The target is phosphopantothenoylcysteine decarboxylase from Hymenobacteraceae.

Target sequence: MNILLGVTGSIAACKAPALVRGLGKAGHEVRVILTRGGAQFTTALTLATLARNPVLTEFVTNPATGEWANHVELGLWADLLLIAPASADTVARLANGYCQQLLDAVYLSARCPVALAPAMDLDMYAHPAVQANFARLRSFGNHVIEAATGELASGLVGQGRMPEPDELVAWVNSFVIE

Starting binder sequence: SEEILRRIVRAAFELLEEASEAGDEELEDELLDLTTEAYDAYENDDPERMQRVIERYERLREEFRRKRASQ

Here is the predicted structure of the unmutated complex.
């Protein structure tokens, strides 16, 4: 499949390069959109190296010429838009139709299935506002991938972690259009 | 701490980029595994595990530099 991967602002974005490598080894083509938030925890250069494709970060791809990212072309190319990690901010933006970042515009223009792998603190994940945003995203036909359950250093058990890269690759591989 | 995680992950990605220029895919994969382990050490508040991650990173870096110096 042609996978358009959105990498957003969560500490889990440090695992996005492993996800890109895993998707590539599974035979998928990967193109990456990296948000400013995601760039705090990974780098566009590393993601581009592993995807073997340029990483898109902004609407304007070449400031010297004013060249714009073509979100329509990306939407036609993609068989799946996977947003992993999907931060609480990204979930809210997409649930409410905001269009301030390239990823927002690509999502709103997407003609392929969309899946989000949320990754955030346990308290954020459980918050009614975040759960309402998940429900809205599902009501649009999007896939909100269940967060992994884990025991935190505090001793709390709950959902809030992104599935491991290999688990996400398995999810993508099992996401056969039926 | 989060700062320690950011520093080790950034260092690993920088070395990965050097490994990629050299065509060393095995080191690329070892560094990706290392970043996953760093994240897990952070999430579990396990400073001893994080220290082992840092030591593993330093060994991988020294081995890579020694290989490069012999070319």
């Amino acid at each position: 499949m042609n996978i358009l991967l959105g990498v957003t602002g969560s500490i889990a974005a440090c695992k996005a390069p492993a996800l890109v490598r895993g998707l590539g080894k599974a035979g998928h083509e990967v193109r990456v959109i990296l948000t400013r938030g995601g760039a705090q925890f990974t780098t566009a250069l590393t993601l581009a190296t592993l995807a073997r494709n340029p990483v898109l970060t902004e609407f304007v791809t070449n400031p010297a010429t004013g060249e714009w990212a073509n979100h329509v072309e990306l939407g036609l190319w993609a068989d799946l838009l996977l947003i992993a990690p999907a931060s609480a901010d990204t979930v809210a933006r997409l649930a409410n139709g905001y269009c301030q970042q390239l990823l927002d515009a690509v999502y709103l223009s997407a003609r392929c299935p969309v899946a989000l792998a949320p990754a955030m603190d346990l308290d954020m994940y459980a918050h009614p506002a975040v759960q309402a945003n998940f429900a809205r995203l599902r009501s649009f036909g999007n896939h909100v991938i269940e967060a992994a359950t884990g025991e935190l250093a505090s001793g709390l058990v709950g959902q809030g972690r992104m599935p491991e890269p290999d688990e996400l690759v398995a999810w993508v591989n099992s996401f056969v259009i039926e | 701490s989060e700062e320690i995680l950011r520093r080790i992950v950034r260092a690993a990605f920088e070395l990965l980029e050097e490994a990629s220029e050299a065509g060393d895919e095995e080191l690329e994969d070892e560094l990706l595994d290392l970043t996953t382990e760093a994240y897990d050490a952070y999430e579990n508040d396990d400073p001893e595990r994080m220290q082992r991650v840092i030591e593993r990173y330093e060994r991988l870096r020294e081995e890579f530099r020694r290989k490069r110096a012999s070319q």

Every structure and every effect on binding described here comes from computation rather than experiment.

Trial 1 introduces E2L, R6T and F13N in the binder's first helix and is predicted to leave binding about the same. Binder Leu2 still rests on target Ile11, but Thr6 loses Arg6's contact with target Phe41. Where binder Phe13 covers target Cys14, Pro17, Thr42 and Thr46, the smaller, polar Asn13 reaches only Thr46. The contacts do not explain why these losses are tolerated. The starting design is retained.

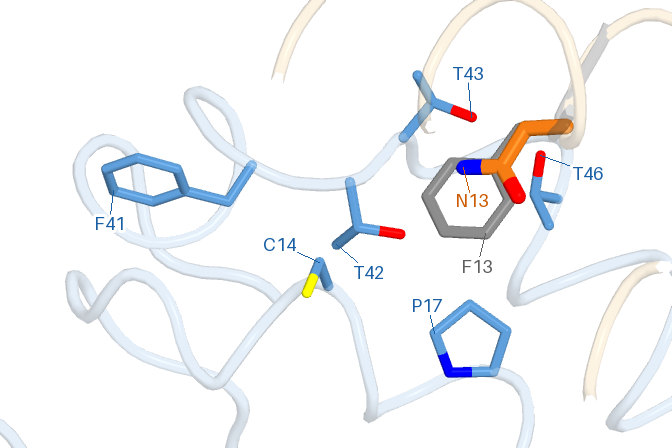
F13N near target Cys14, Pro17, Thr42 and Thr46, with the old side chain in gray, the new one in orange and target residues in blue. Here and below, any dashes link polar atoms that lie close in one sampled model; some don't hold up in repeat predictions, and the text doesn't count them.

In trial 2, the first-helix substitutions E2K, L5A and F13I are predicted to impair binding greatly. Binder Lys2 only grazes target Ile11, Ala5 loses a marginal contact there, and Ile13 merely brushes target Pro17, Thr42, Thr43 and Thr46. Binder Glu17 and Leu32 each lose a contact too. Since Asn13 is tolerated, removing the aromatic ring is unlikely to be the whole cause. All three are discarded.

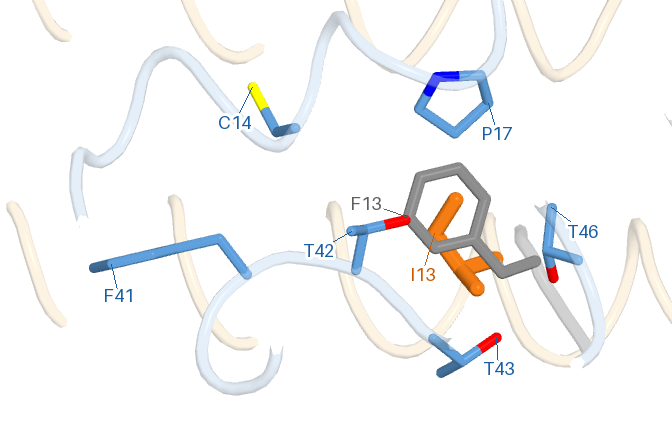
F13I near target Pro17, Thr42, Thr43 and Thr46.

Trial 3 combines L16I in the first helix with D29T and L32F in the second, and is predicted to impair binding severely. No reliable complex emerges. In the starting design, binder Leu16 contacts target Leu50, binder Asp29 forms salt bridges with target Arg21 and Lys25, and binder Leu32 nestles against target Pro17, Ala18, Arg21 and Leu50. Lost charge pairing or crowding by the ring could be responsible. The set is dropped.

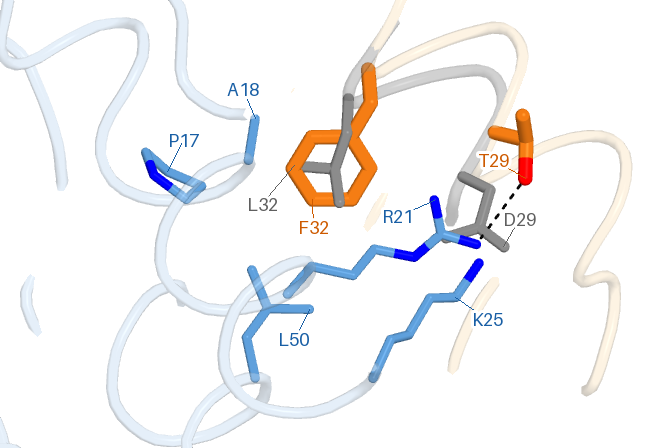
L32F and D29T near target Pro17, Ala18, Arg21, Lys25 and Leu50.

E2D, L32Y and Y39K, in trial 4, are also predicted to impair binding greatly and are rejected. The binder's placement is again uncertain. Besides shortening binder Glu2 and enlarging Leu32, the trial removes the second-helix Tyr39 ring that lies across target Ile11, Ala12, Cys14 and Lys15. A lysine there might both cover less surface and repel target Lys15.

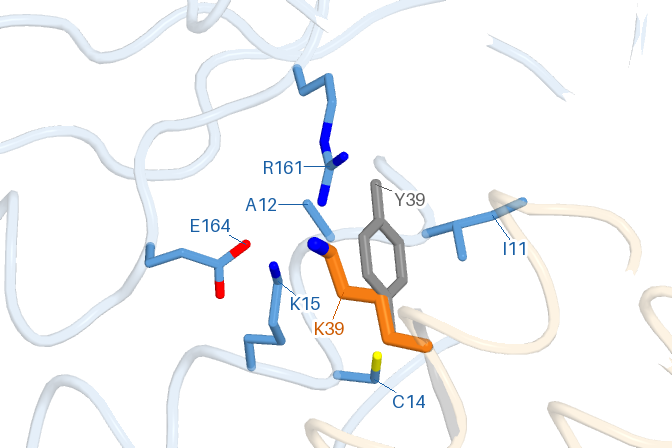
Y39K, overlaid on the earlier design's pose, near target Ile11, Ala12, Cys14 and Lys15.

With F13G, E25K and L32F, trial 5 is predicted to impair binding sharply. No dependable arrangement is found. Glycine removes binder Phe13's side chain and tends to destabilize helices, while E25K, in the second helix, reverses a charge paired with target Arg52. An aromatic residue at binder position 32 is common to trials 3 to 5, which suggests limited room there. None is kept.

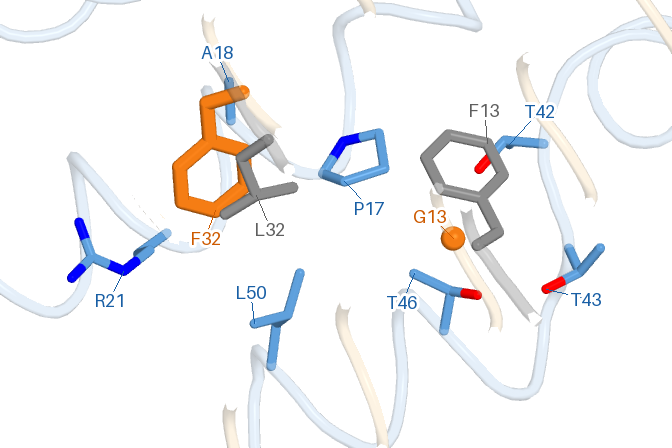
L32F and F13G near target Pro17, Ala18, Arg21, Thr42, Thr46 and Leu50.

Trial 6 makes E25F alone, with little predicted effect on binding. Binder Phe25 gives up the salt bridge to target Arg52 and only skims target Arg21, so that charge pair appears dispensable. The starting design remains the best design so far.

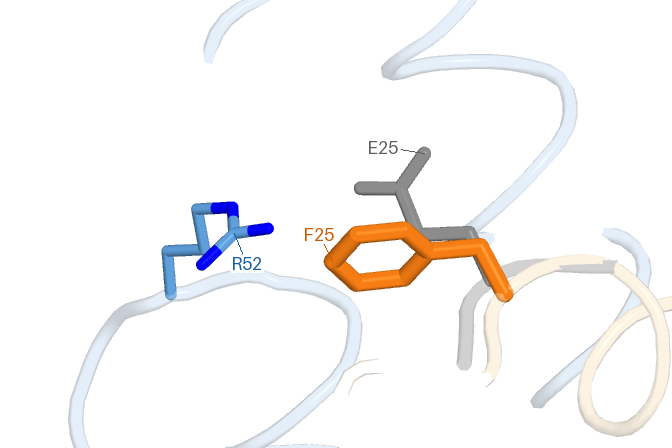
E25F near target Arg52.

In trial 7, R10F in the first helix is predicted to improve binding. Binder Arg10 has no lasting contact, whereas Phe10 lies against target Phe41, Thr42 and Thr43. The ring probably helps by burying nonpolar surface that the flexible, charged arginine leaves unused. Binder Glu17 also gains a hydrogen bond to target Thr49, and binder Glu43 meets target Arg161. This becomes the best design so far, and later trials carry Phe10 forward.

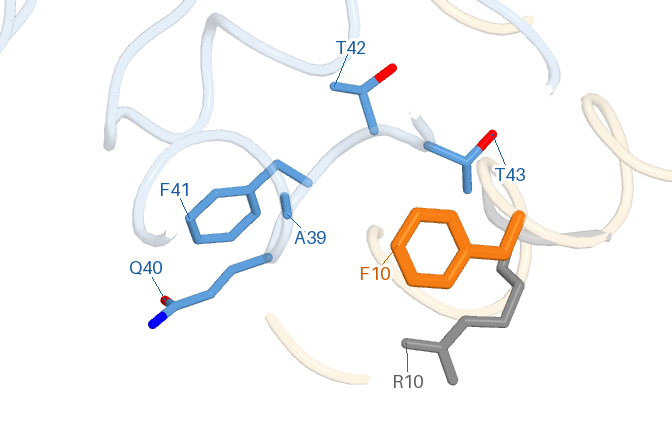
R10F near target Phe41, Thr42 and Thr43.

Trial 8 tests N44D in the second helix, and predicted binding is essentially unchanged. Binder Asn44 has only fleeting contact with target Ala153 and Arg161, while Asp44 forms a salt bridge with Arg161. Binder Asp40 also pairs with target Lys15. Such pairs may gain little because they compete with water. Asn44 stays.

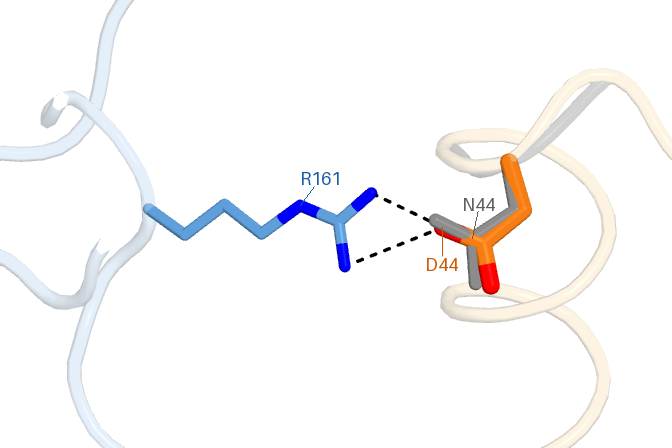
N44D near target Arg161.

E17V, the first-helix substitution of trial 9, makes no clear difference to predicted binding. Binder Val17 keeps Glu17's contact with target Leu45 but cannot make its hydrogen bonds to target Thr46 and Thr49. Those bonds therefore seem nonessential. The substitution is not adopted.

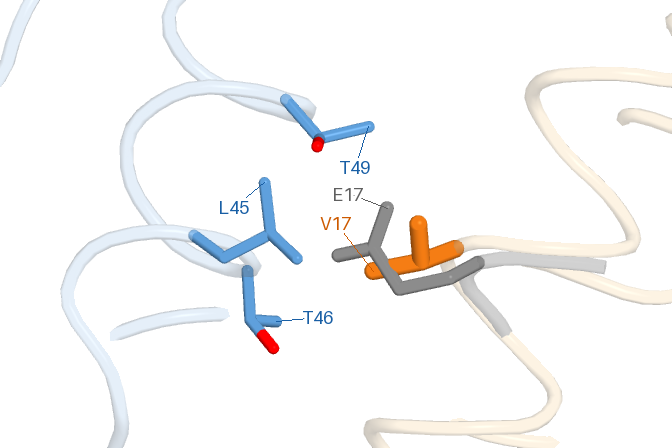
E17V near target Leu45, Thr46 and Thr49.

Trial 10 brings together L16M, E43R and N44T and is predicted to impair binding. Binder Met16, like Leu16, sits only loosely against target Thr46 and Leu50, and Thr44 loses Asn44's faint contacts. In the second helix, binder Arg43 still touches target Arg161 but now sets one positive charge beside another. Repulsion is a plausible cause, though it is not tested alone. The set is discarded.

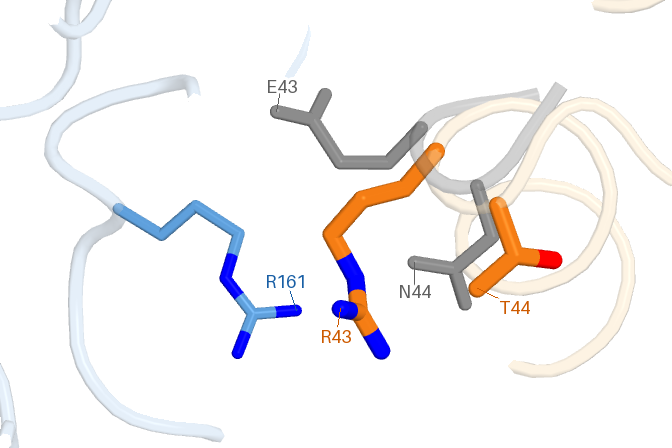
E43R and N44T near target Arg161.

For trial 11, E17V, Y39H and D40N together leave predicted binding about level. Binder Val17 again contacts target Leu45. Binder His39 preserves Tyr39's contacts and adds a hydrogen bond to target Lys15, suggesting that a smaller ring can serve. Binder Asn40 also bonds to Lys15, trading away Asp40's salt bridge with target Arg161 and its unfavorable closeness to target Glu164. The best design so far stands.

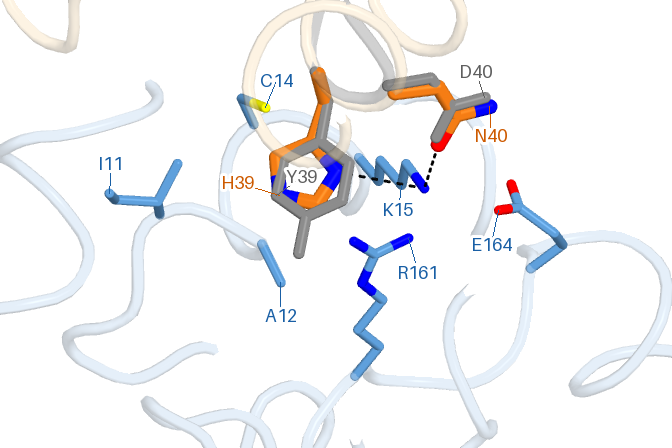
Y39H and D40N near target Ile11, Cys14, Lys15, Arg161 and Glu164.

Trial 12 places V9F, F10Q and E17L in the first helix and is predicted to impair binding greatly. Binder Phe9 contacts target Cys14 as Val9 does, and binder Leu17 replaces Glu17's hydrogen bonds with nonpolar contact at target Leu45 and Thr49. Binder Gln10 loses Phe10's hold on target Phe41, Thr42 and Thr43. Given trial 7, that loss probably contributes, although the other substitutions may add to it. All are dropped.

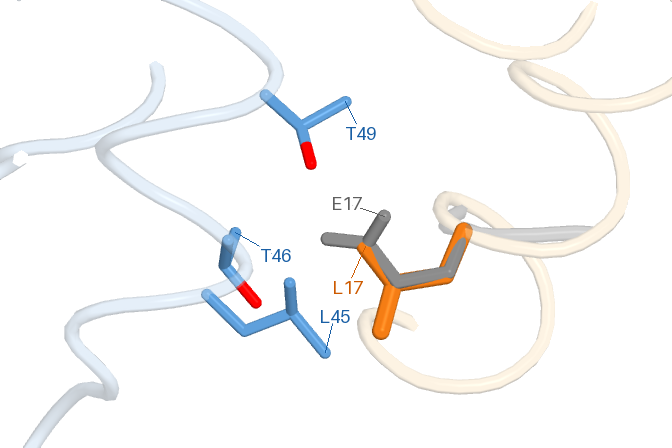
E17L near target Leu45, Thr46 and Thr49.

In trial 13, F13L is predicted to have little effect on binding. Binder Leu13 reaches the same target residues as Phe13, namely Pro17, Thr42 and Thr46, so aromaticity appears unnecessary here. Phe13 is retained.

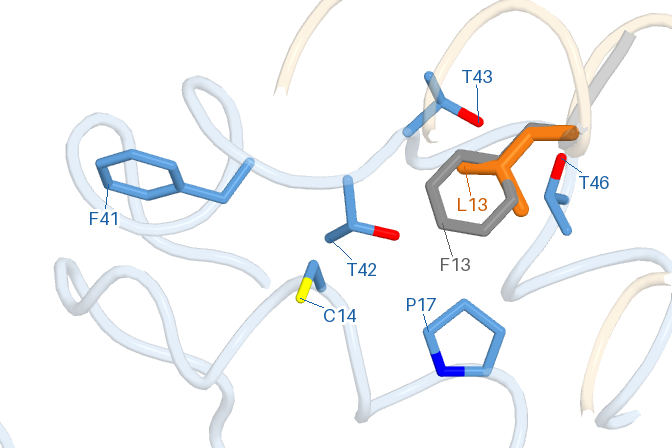
F13L near target Pro17, Thr42 and Thr46.

The second-helix substitutions E28I, T35V and E43M of trial 14 are predicted to improve binding. Binder Ile28 stays against target Arg21 without Glu28's salt bridge. Binder Val35 swaps a hydroxyl for a methyl and settles onto target Cys14, which Thr35 hardly reaches. Binder Met43, like Glu43, lies against target Arg161. Nonpolar side chains may suit the cysteine and the arginines' hydrocarbon stems, but their separate contributions are unknown. All three enter the best design so far.

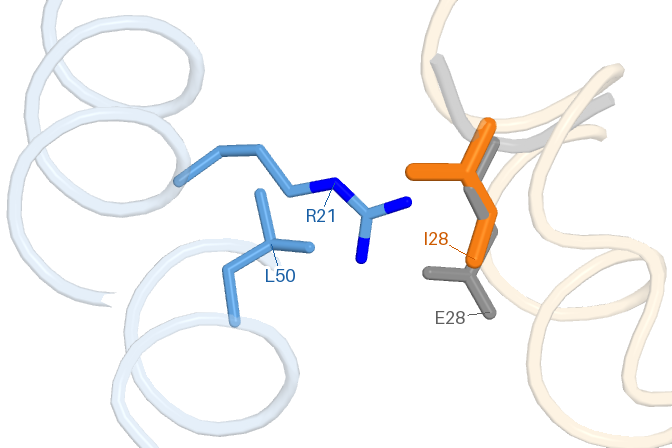
E28I near target Arg21 and Leu50.

Trial 15 makes T36V in the second helix, and predicted binding scarcely changes. Binder Val36 rests on target Lys15 just as the similarly shaped Thr36 does, so the hydroxyl seems to matter little. Thr36 stays.

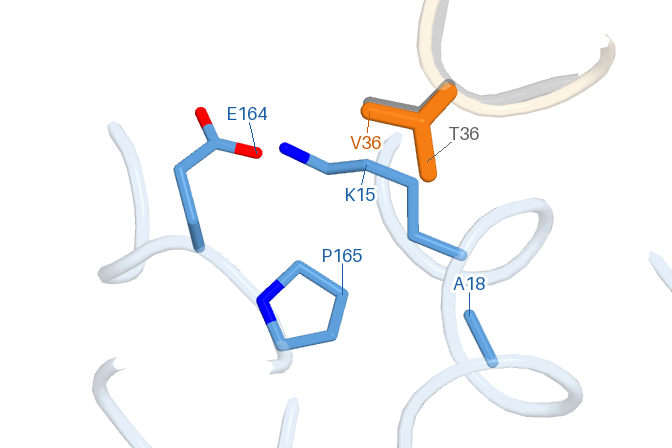
T36V near target Lys15, Ala18, Glu164 and Pro165.

In trial 16, F10L, D29V and L32Y are predicted to impair binding severely. The complex cannot be modelled with confidence. The binder loses the Phe10 ring beside target Phe41 and the Asp29 charge facing target Arg21 and Lys25, while again gaining bulk at position 32. Any of these could contribute, and none is kept.

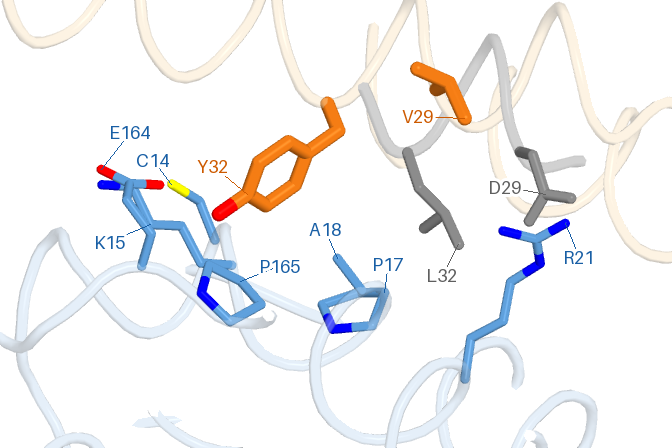
L32Y and D29V near target Pro17, Ala18 and Arg21.

The best design overall comes from trial 14. It carries R10F, E28I, T35V and E43M, has a confidently modelled interface, and is predicted to bind better than the starting design.

Final binder sequence: SEEILRRIVFAAFELLEEASEAGDEELIDELLDLVTEAYDAYMNDDPERMQRVIERYERLREEFRRKRASQ

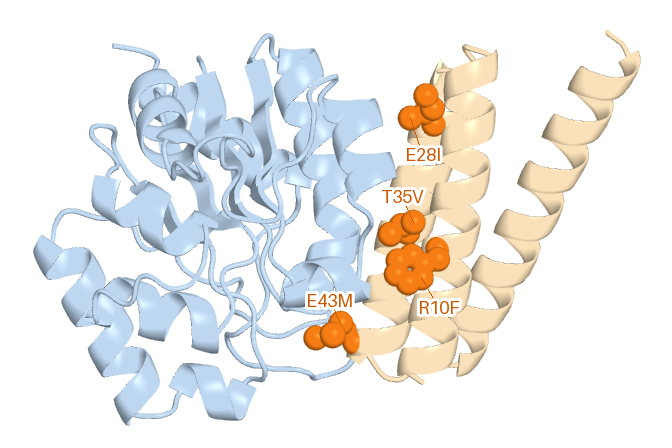
The final complex, with the target in pale blue, the binder in pale orange and side chains that differ from the start as orange spheres.

For this target, the predictions favor two helices presenting broad nonpolar contact. On the binder's first helix, the clearest preference is Phe10 against target Phe41, Thr42 and Thr43. Binder position 13 accepts Phe or Leu, and position 17 Glu or Val. On the second helix, the favored arrangement has Leu32 against target Pro17, Ala18 and Leu50, Asp29 facing target Arg21 and Lys25, and a Tyr or His ring at position 39 across target Ile11, Ala12, Cys14 and Lys15. Binder Ile28, Val35 and Met43 are favored as a group, whereas an extra salt bridge from position 44 brings no clear predicted gain.

The predictions argue against aromatic residues at binder position 32, removing the charge at 29, and positive charge at 39 or 43 beside target Lys15 or Arg161. Each of these warnings rests on combined substitutions, so the individual causes remain inferred.